Side-chain changes in a nanobody designed against a BrnT family toxin

The target is a BrnT family toxin from Alphaproteobacteria. The site spans its N-terminal strand and neighbouring helices, where hydrophobic side chains lie among acidic and polar ones. All structures and outcomes described here are model predictions, not experimental findings.

Target sequence: MDFEWDETKRLKNIKKHALDFIDAVVLFSNPHLTGLAKTIDAEERQLATGMIEDVCVNAVFTMRGSTIRIISMRRARDAEKQRYQKIFSS

Starting nanobody: QVQLQESGGGLVQAGGSLRLSCAASGTTSPIQLAGWYRQAPGKERELVAGISYNGLTGYADSVKSRFTISRDNAKNTVYLQMNSLKPEDTAVYYCAARLNLSLRNAYWGQGTQVTVSS

A model of the two together, with the target as the first chain:
């Protein structure tokens, strides 16, 4: 499984959200939730909710074959974090 | 002190190949997340490739299919195989590594120059 990204979008994401696309490999290596998001330009986008260290993060991505294309990353909102904790806590 | 040392840079003709190495010393901790970055004069530093502790890899659009990041855990070393090099790949290449995923700060190497002639 490989990742890819647009470097301009990665830099904008760091400025806006203080999250780096390199950490997507950490998010997808840990337990995470996936769901469908809006289709844009005939490409289905998906949403992943997972952990990067101690921060709960939402990532927007698309699949290109077996490659994950990262579009954006932000900190999860309280409701999204609570949903994640409810599913992955004992 | 933890130190990262890049090597393998140099001058190469367009279409050629180079292999960069980034060796971590001053620690027994394995690299948990590593990335290769590059910076040309007057440009922002860009992330070229990354690799996680479990071998997941990622690439920027500009280098995918031409560059391959890999690691050797026994040597605590990360590699960047650069094929089909272009003059646009000319930059100082830096490796950055995190030794603990709970730490936000990365250690950085001093950089190695890659120059691709037309």
């Amino acid at each position: 499984m490989d990742f890819e990204w647009d470097e301009t979008k990665r830099l904008k994401n760091i400025k806006k959200h203080a999250l780096d696309f390199i950490d997507a490999v950490v998010l997808f290596s840990n337990p995470h939730l996936t769901g469908l998001a809006k289709t844009i330009d005939a490409e289905e986008r998906q949403l992943a909710t997972g952990m990067i260290e101690d921060v709960c993060v939402n990532a927007v991505f698309t699949m290109r074959g077996s490659t994950i294309r990262i579009i954006s990353m932000r900190r999860a909102r309280d409701a999204e974090k609570q949903r994640y904790q409810k599913i992955f806590s004992s | 002190q933890v130190q990262l040392q890049e090597s393998g840079g140099g001058l190469v003709q367009a279409g050629g190949s180079l292999r960069l190495s980034c060796a971590a010393s001053g620690t027994t901790s394995p690299i948990q997340l590593a990335g290769w970055y590059r910076q040309a004069p007057g440009k922002e530093r860009e992330l070229v490739a990354g690799i996680s502790y479990n071998g997941l890899t990622g690439y920027a659009d500009s280098v995918k299919s031409r560059f391959t990041i890999s690691r050797d855990n026994a040597k605590n070393t990360v590699y960047l195989q650069m094929n089909s090099l272009k003059p646009e790949d000319t930059a100082v290449y830096y490796c950055a590594a995190r030794l603990n995923l709970s730490l936000r700060n990365a250690y950085w190497g001093q950089g190695t120059q890659v120059t691709v002639s037309s």

Numbering is sequential along each chain and follows no antibody scheme.

Round 1. The binder changes are Gly58→Met/Ser102→Thr/Ala106→Phe. Gly58 in CDR2 grazes target Phe3 and Trp5; in CDR3, Ser102 grazes target Glu53 and Ala106 has no stable contact. The variant scores above the start and becomes the working design. Met58 packs against target Phe3, Trp5, Phe21, Ile22 and Val25, Phe106 meets target Ile22, and Thr102 forms a backbone hydrogen bond with target Glu53. Added hydrophobic burial probably outweighs the loss of backbone bonds to target Phe3.

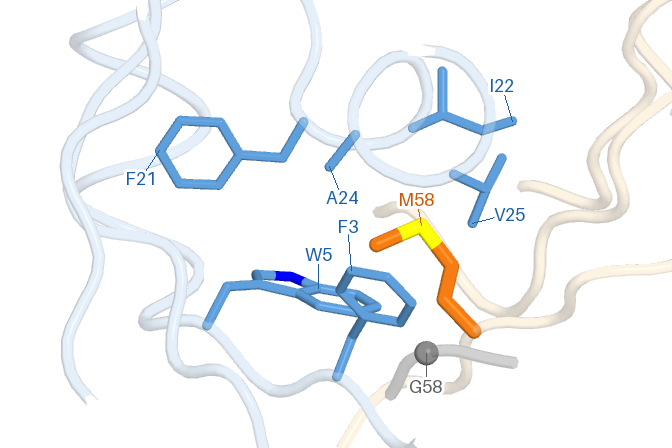
Gly58→Met beside target Phe3, Trp5 and Phe21, with the old side chain gray, the new one orange and target residues blue. Each close-up shows one of several predicted models, with close polar atoms joined by dashes; the text goes by what most predictions agree on, which may be fewer bonds.

Round 2. Thr28→Ser/Met58→Ala/Thr102→Ser/Phe106→Ala alters a non-contacting CDR1 residue and the three residues just introduced. It scores far below the working design. Ala58 reaches only target Phe3 and Trp5, Ala106 loses target Ile22, and Ser102 loses the hydrogen bond. The backbone bonds to target Phe3 return but apparently cannot replace the packing.

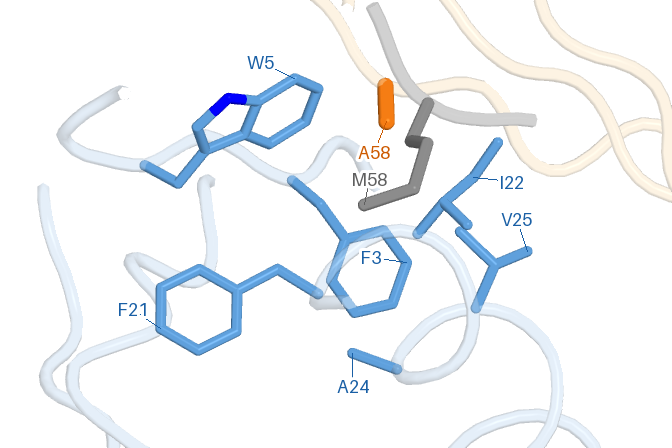
Met58→Ala with target Phe3, Trp5 and Ile22.

Round 3. In Thr57→Glu/Met58→Tyr/Leu103→His, the original Thr57 skims the target's N-terminus, Met58 fills the hydrophobic patch around target Phe21, and Leu103 rests on target Leu19 and Val55. The set is predicted to be strongly deleterious. No reliable pose emerges, so crowding by tyrosine and the cost of added polarity remain conjectures.

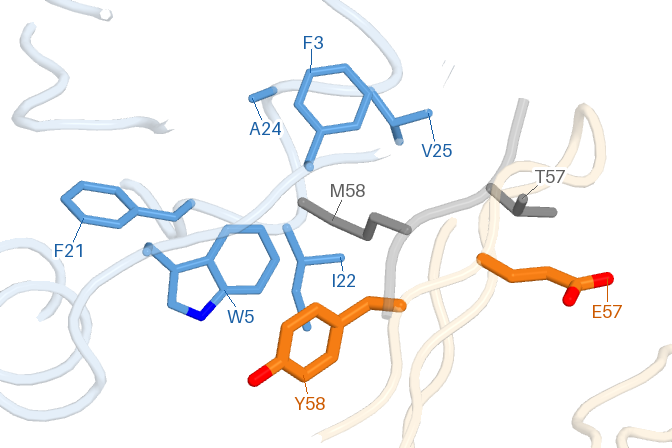
Thr57→Glu/Met58→Tyr near target Phe3, Trp5 and Val25.

Round 4. Ser52→Leu/Met58→Ala replaces that methionine and a CDR2 serine that touches target Val25 and hydrogen-bonds to target Ser29. The variant comes out behind in the prediction. Leu52 packs against target Val25 and Val26 but cannot form the bond, and Ala58 covers less of the patch. Either loss could contribute.

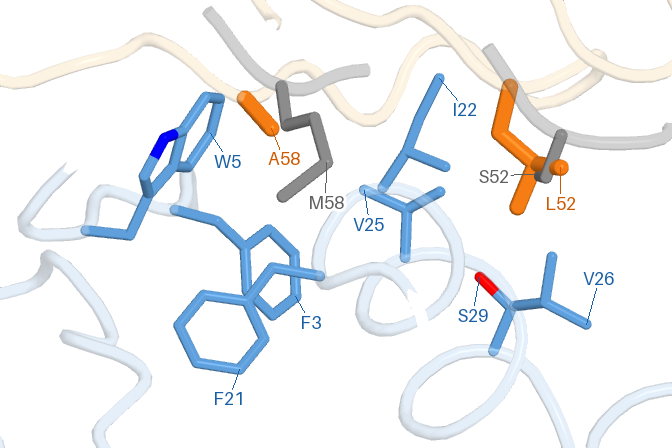
Ser52→Leu/Met58→Ala with target Trp5, Val25 and Ser29.

Round 5. Leu56→Ile/Leu103→Tyr exchanges leucines that contact target Met1, Phe3, Val25 and Phe28, and target Leu19 and Val55, respectively. By the model, the variant is less likely to bind. Ile56 keeps only target Phe3 and Val25, while Tyr103 merely brushes target Glu53, suggesting that shape matters as well as hydrophobicity.

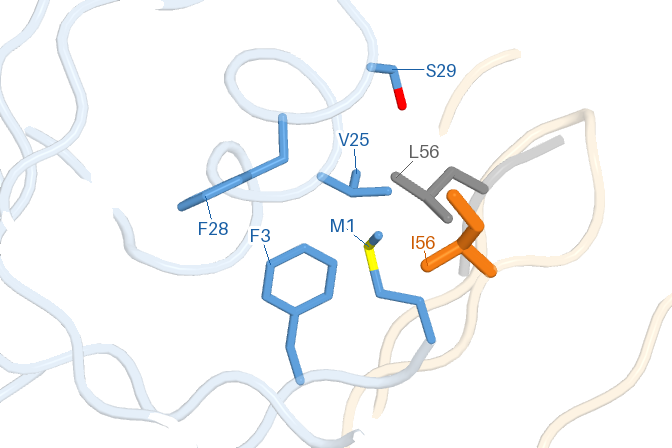
Leu56→Ile beside target Met1, Phe3 and Phe28.

Round 6. Tyr53→Arg/Met58→Ala changes a CDR2 tyrosine hydrogen-bonded to target Asn30, along with the patch-filling methionine. It scores far below the working design. Arg53 hardly reaches target Asn30, and Ala58 again gives up target Phe21, Ile22 and Val25. The polar and hydrophobic losses may add together.

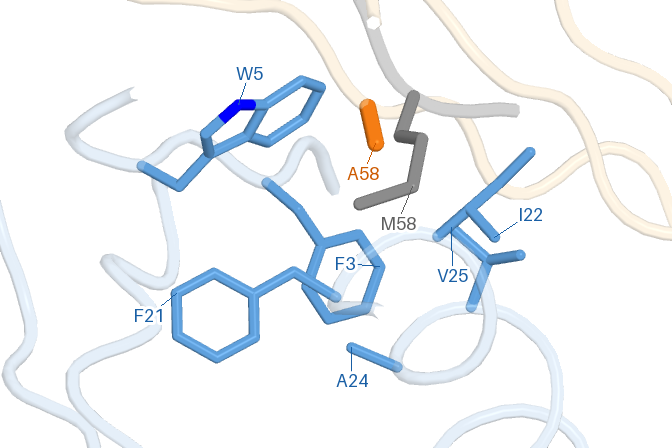
Met58→Ala with target Phe21, Ile22 and Val25.

Round 7. The changes are Leu33→Arg/Tyr53→Leu/Leu101→Tyr. Leu33 in CDR1 sits on target Ile22 and Val26, Tyr53 bonds to target Asn30, and Leu101 in CDR3 meets target Glu53 through packing and a backbone hydrogen bond. The prediction puts the variant far behind. The model cannot place it with confidence; a charge against hydrophobic surface at position 33 is one possible cause.

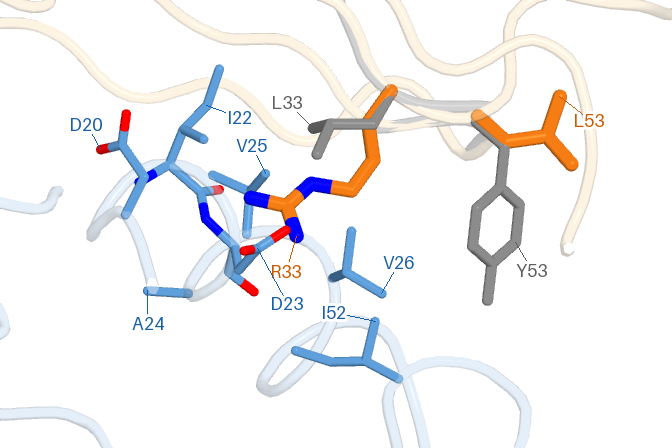
Leu33→Arg/Tyr53→Leu overlaid on the working design's pose, near target Ile22 and Val26.

Round 8. Leu99→Ile/Leu101→Gly alters two CDR3 leucines, the first without a steady contact and the second lying against target Glu53. The pair is predicted to be beneficial and is carried forward. Ile99 stays clear of the target and Gly101 only grazes Glu53, but binder Ser52 gains target Val26 and binder Tyr53 bonds to the target's Ser29 backbone. Glycine may let the loops settle differently, though the local contacts do not explain the gain.

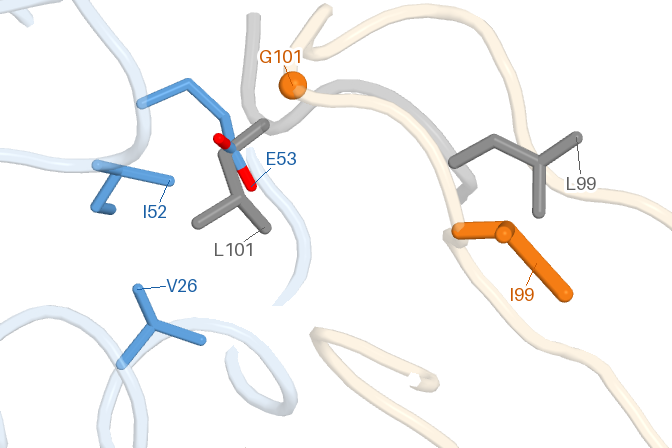
Leu99→Ile/Leu101→Gly with target Val26, Ile52 and Glu53.

Round 9. Ser52→Asn/Met58→Gly/Thr102→Ser/Phe106→Ser replaces residues that respectively bond to target Ser29, fill the patch, graze target Glu53 and cover target Ile22. The result scores far below the working design. Asn52 keeps its bond and adds one to the target's Val25 backbone, but Gly58 barely reaches the patch, and Ser102 and Ser106 make no stable contact. The extra hydrogen bonding seems not to repay the lost burial.

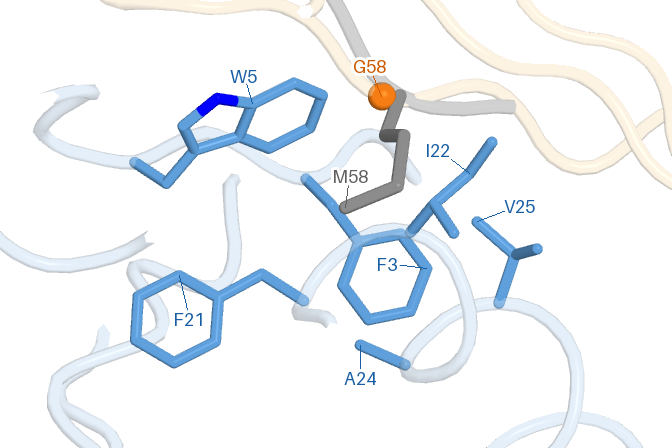
Met58→Gly beside target Phe3, Trp5 and Val25.

Round 10. Leu33→Gln/Ser52→Gly/Arg98→Tyr changes two residues that touch target Val26 and a CDR3 arginine salt-bridged to target Asp23 and Glu53. By the model, binding is much less likely. There is no dependable pose to inspect, but removing a positive charge beside these acids is plausibly part of the cost.

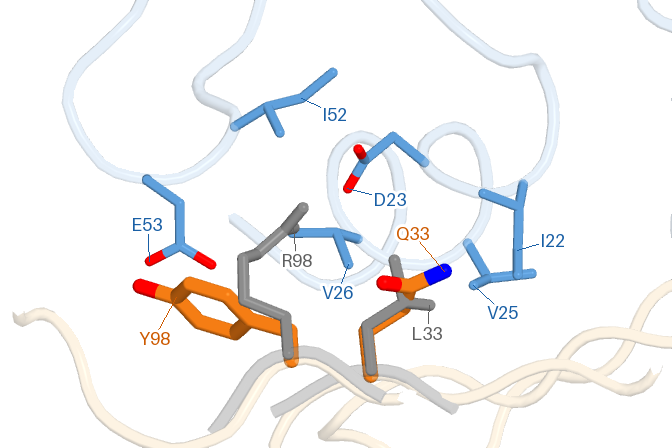
Leu33→Gln/Arg98→Tyr overlaid on the working design's pose, near target Ile22, Asp23 and Glu53.

Round 11. The changes are Gln32→Arg/Ile51→Met/Asn54→Arg/Asn105→Leu. Gln32 in CDR1 brushes target Val26 and Glu53; in CDR2, Ile51 brushes target Val25 and Asn54 hydrogen-bonds to target Ser29; Asn105 in CDR3 has no steady partner. The variant comes out ahead in the prediction and becomes the working design. Arg32 forms a salt bridge with target Glu53 and Arg54 packs against target Ser29, while Met51 and Leu105 add no contact. Charge pairing is a likely contributor, although no change is tested alone.

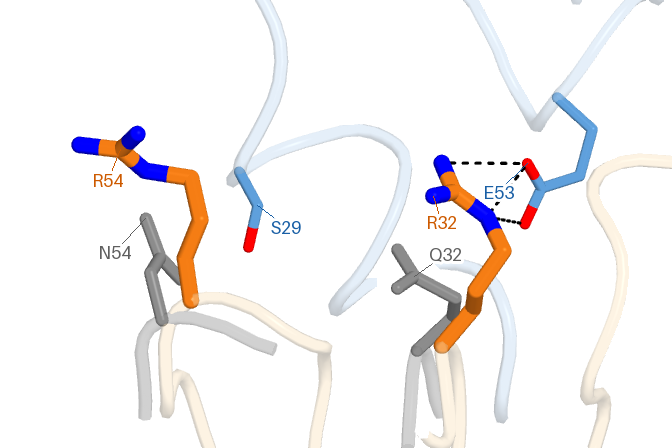
Gln32→Arg/Asn54→Arg with target Ser29 and Glu53.

Round 12. Arg32→Gln/Met58→Ala/Gly101→Leu/Thr102→Ser replaces the newly salt-bridged arginine, the patch-filling methionine and two residues skirting target Glu53 and Asp54. It is predicted to be strongly deleterious. Gln32 loses contact, Ala58 retains only target Phe3 and Trp5, and Leu101 remains peripheral. A backbone bond from Ser102 to target Glu53 appears too little to compensate.

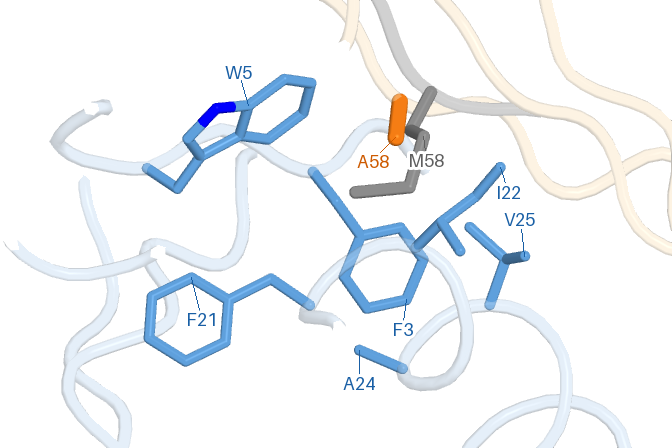
Met58→Ala near target Phe3, Trp5 and Phe21.

Round 13. In Leu33→Gly/Ser52→Ile/Arg54→Met/Leu56→Val, the outgoing leucines cover hydrophobic target residues including Ile22 and Phe28, while Ser52 and Arg54 meet target Ser29. The variant scores far below the working design. Its placement is uncertain, but shortened side chains at 33 and 56 and the missing hydroxyl at 52 could all matter.

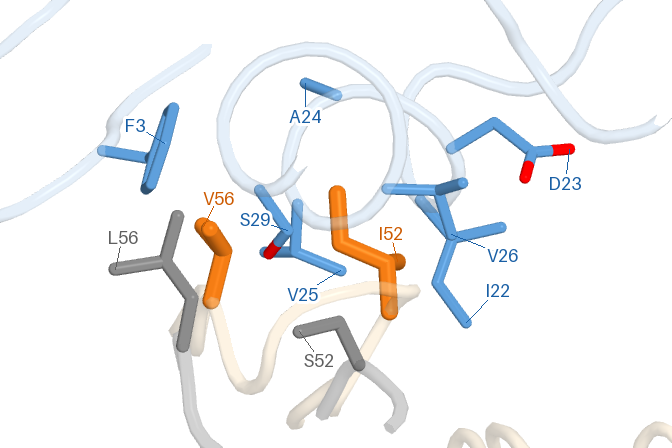
Ser52→Ile/Leu56→Val overlaid on the working design's pose, near target Phe3, Val25 and Ser29.

Round 14. Leu33→Thr/Gly101→Asn changes the leucine on target Ile22 and Val26 and the glycine near target Glu53 and Asp54. This pair falls far behind in the prediction. Both new residues touch the target only lightly, and binder Arg98 loses its salt bridge to target Glu53. Looser packing or an altered CDR3 may unsettle the neighbouring charge pairs.

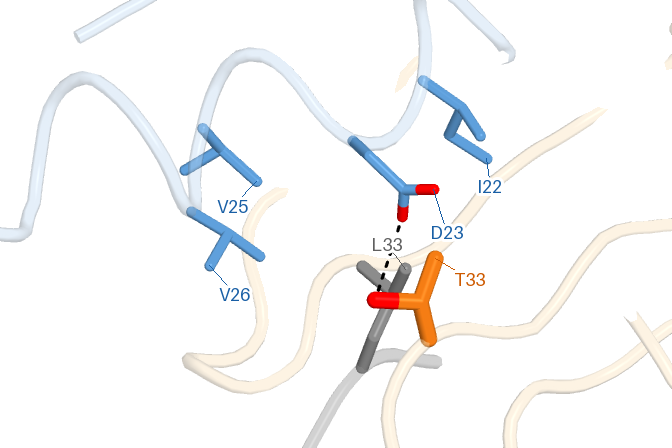
Leu33→Thr beside target Ile22, Asp23 and Val26.

Round 15. Arg54→Asn/Met58→Gly restores starting residues in place of side chains lying on target Ser29 and the hydrophobic patch. It scores below the working design. Asn54 regains its hydrogen bond to target Ser29, but Gly58 leaves the patch largely uncovered and binder Leu56 loses target Met1 and Val25. Reduced packing is the probable cost.

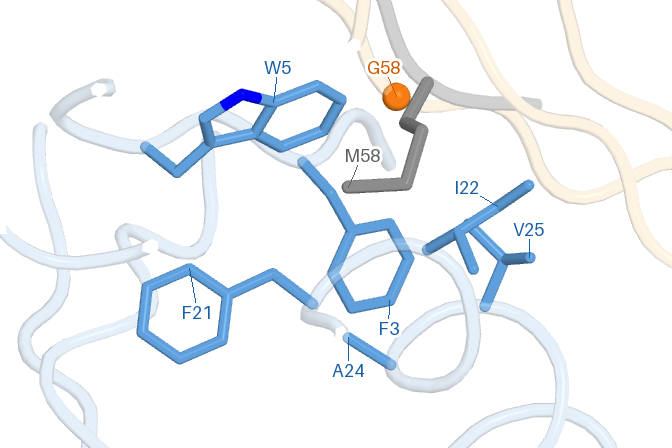
Met58→Gly with target Phe21, Ile22 and Val25.

Round 16. Arg32→Glu/Gly101→Ala changes the arginine paired with target Glu53 and the glycine that grazes it. The model finds the variant much less likely to bind. No trustworthy pose results, though repulsion between binder Glu32 and target Glu53 is a reasonable inference.

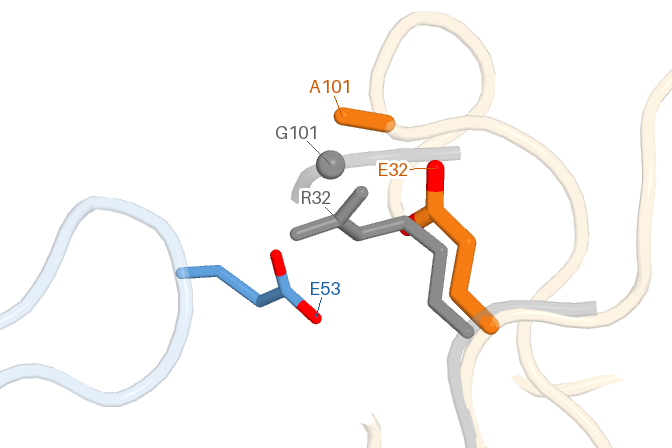
Arg32→Glu/Gly101→Ala overlaid on the working design's pose, near target Glu53.

Round 17. Ser52→Asn/Arg54→Asn/Gly101→Leu/Thr102→Ser alters two CDR2 contacts with target Ser29 and two light CDR3 contacts with target Glu53 and Asp54. The combination is predicted to be strongly deleterious. Without a reliable complex, contacts cannot explain the result.

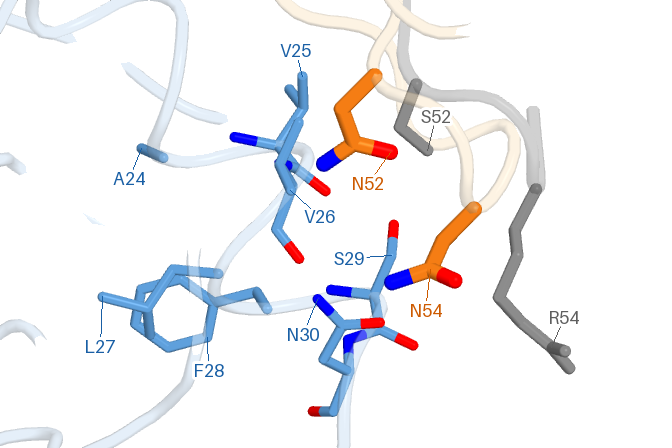
Ser52→Asn/Arg54→Asn overlaid on the working design's pose, near target Val25, Val26 and Ser29.

Round 18. Arg32→Lys/Gly35→Asp/Tyr53→His replaces the partners of target Glu53 and Asn30, plus a CDR1 glycine just within reach of target Ile22. It comes out far behind in the prediction. The pose is unresolved; lysine preserves the charge, so an aspartate beside hydrophobic surface is one suspect.

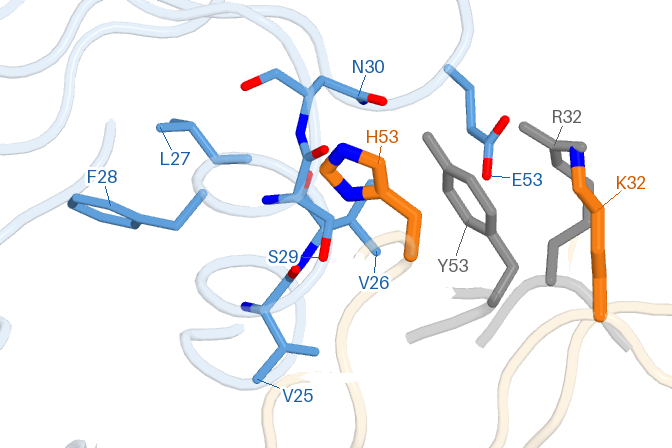
Arg32→Lys/Tyr53→His overlaid on the working design's pose, near target Ser29, Asn30 and Glu53.

Round 19. Leu33→Asn/Leu56→Lys/Thr57→Pro/Leu103→Lys changes leucines whose respective target partners include Ile22, Phe3 and Leu19, and a threonine skimming the target's N-terminus. The variant scores far below the working design. The model finds no convincing placement. Polar side chains probably suit these surfaces poorly, and proline may distort the CDR2 backbone.

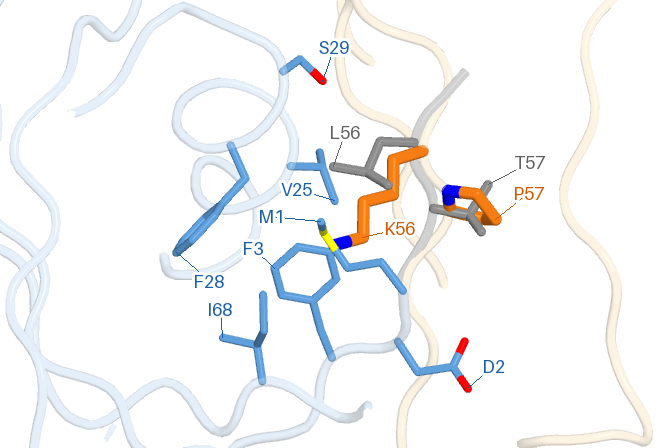
Leu56→Lys/Thr57→Pro overlaid on the working design's pose, near target Met1, Phe3 and Phe28.

The best design overall is that of round 11, which also carries the changes from rounds 1 and 8. It scores far above the start, and its interface is predicted with confidence. Its full set of changes is Gln32→Arg/Ile51→Met/Asn54→Arg/Gly58→Met/Leu99→Ile/Leu101→Gly/Ser102→Thr/Asn105→Leu/Ala106→Phe.

Final nanobody: QVQLQESGGGLVQAGGSLRLSCAASGTTSPIRLAGWYRQAPGKERELVAGMSYRGLTMYADSVKSRFTISRDNAKNTVYLQMNSLKPEDTAVYYCAARINGTLRLFYWGQGTQVTVSS

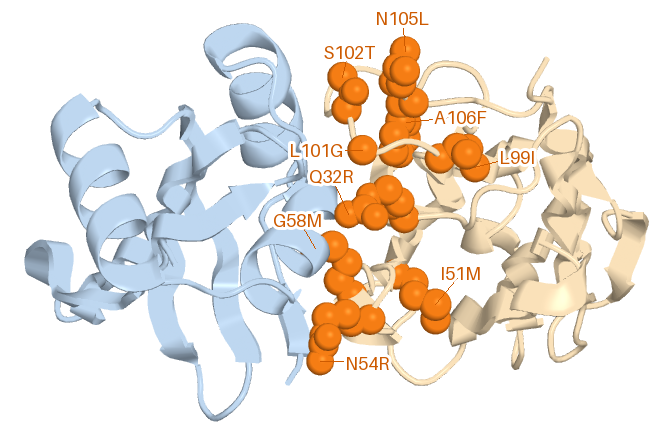
The final complex, with the target pale blue, the binder pale orange and side chains that differ from the start as orange spheres.

Because every round combines changes, preferences at single positions are inferences. The predictions favor a well-fitted hydrophobic centre: a long, flexible methionine at binder position 58 across target Phe3, Trp5, Phe21, Ile22 and Val25, with leucines at 33, 56 and 103 and support from framework Tyr37 and Leu47. Around it, they favor arginines at 32 and 98 facing the target's Asp23 and Glu53 area, a small hydrogen-bonding serine at 52 for target Ser29, tyrosine at 53 for target Asn30, and glycine at 101. They disfavor designs that shrink position 58 or make it aromatic, put polar or differently shaped residues in place of the interface leucines, or remove or reverse the positive charge near target Glu53.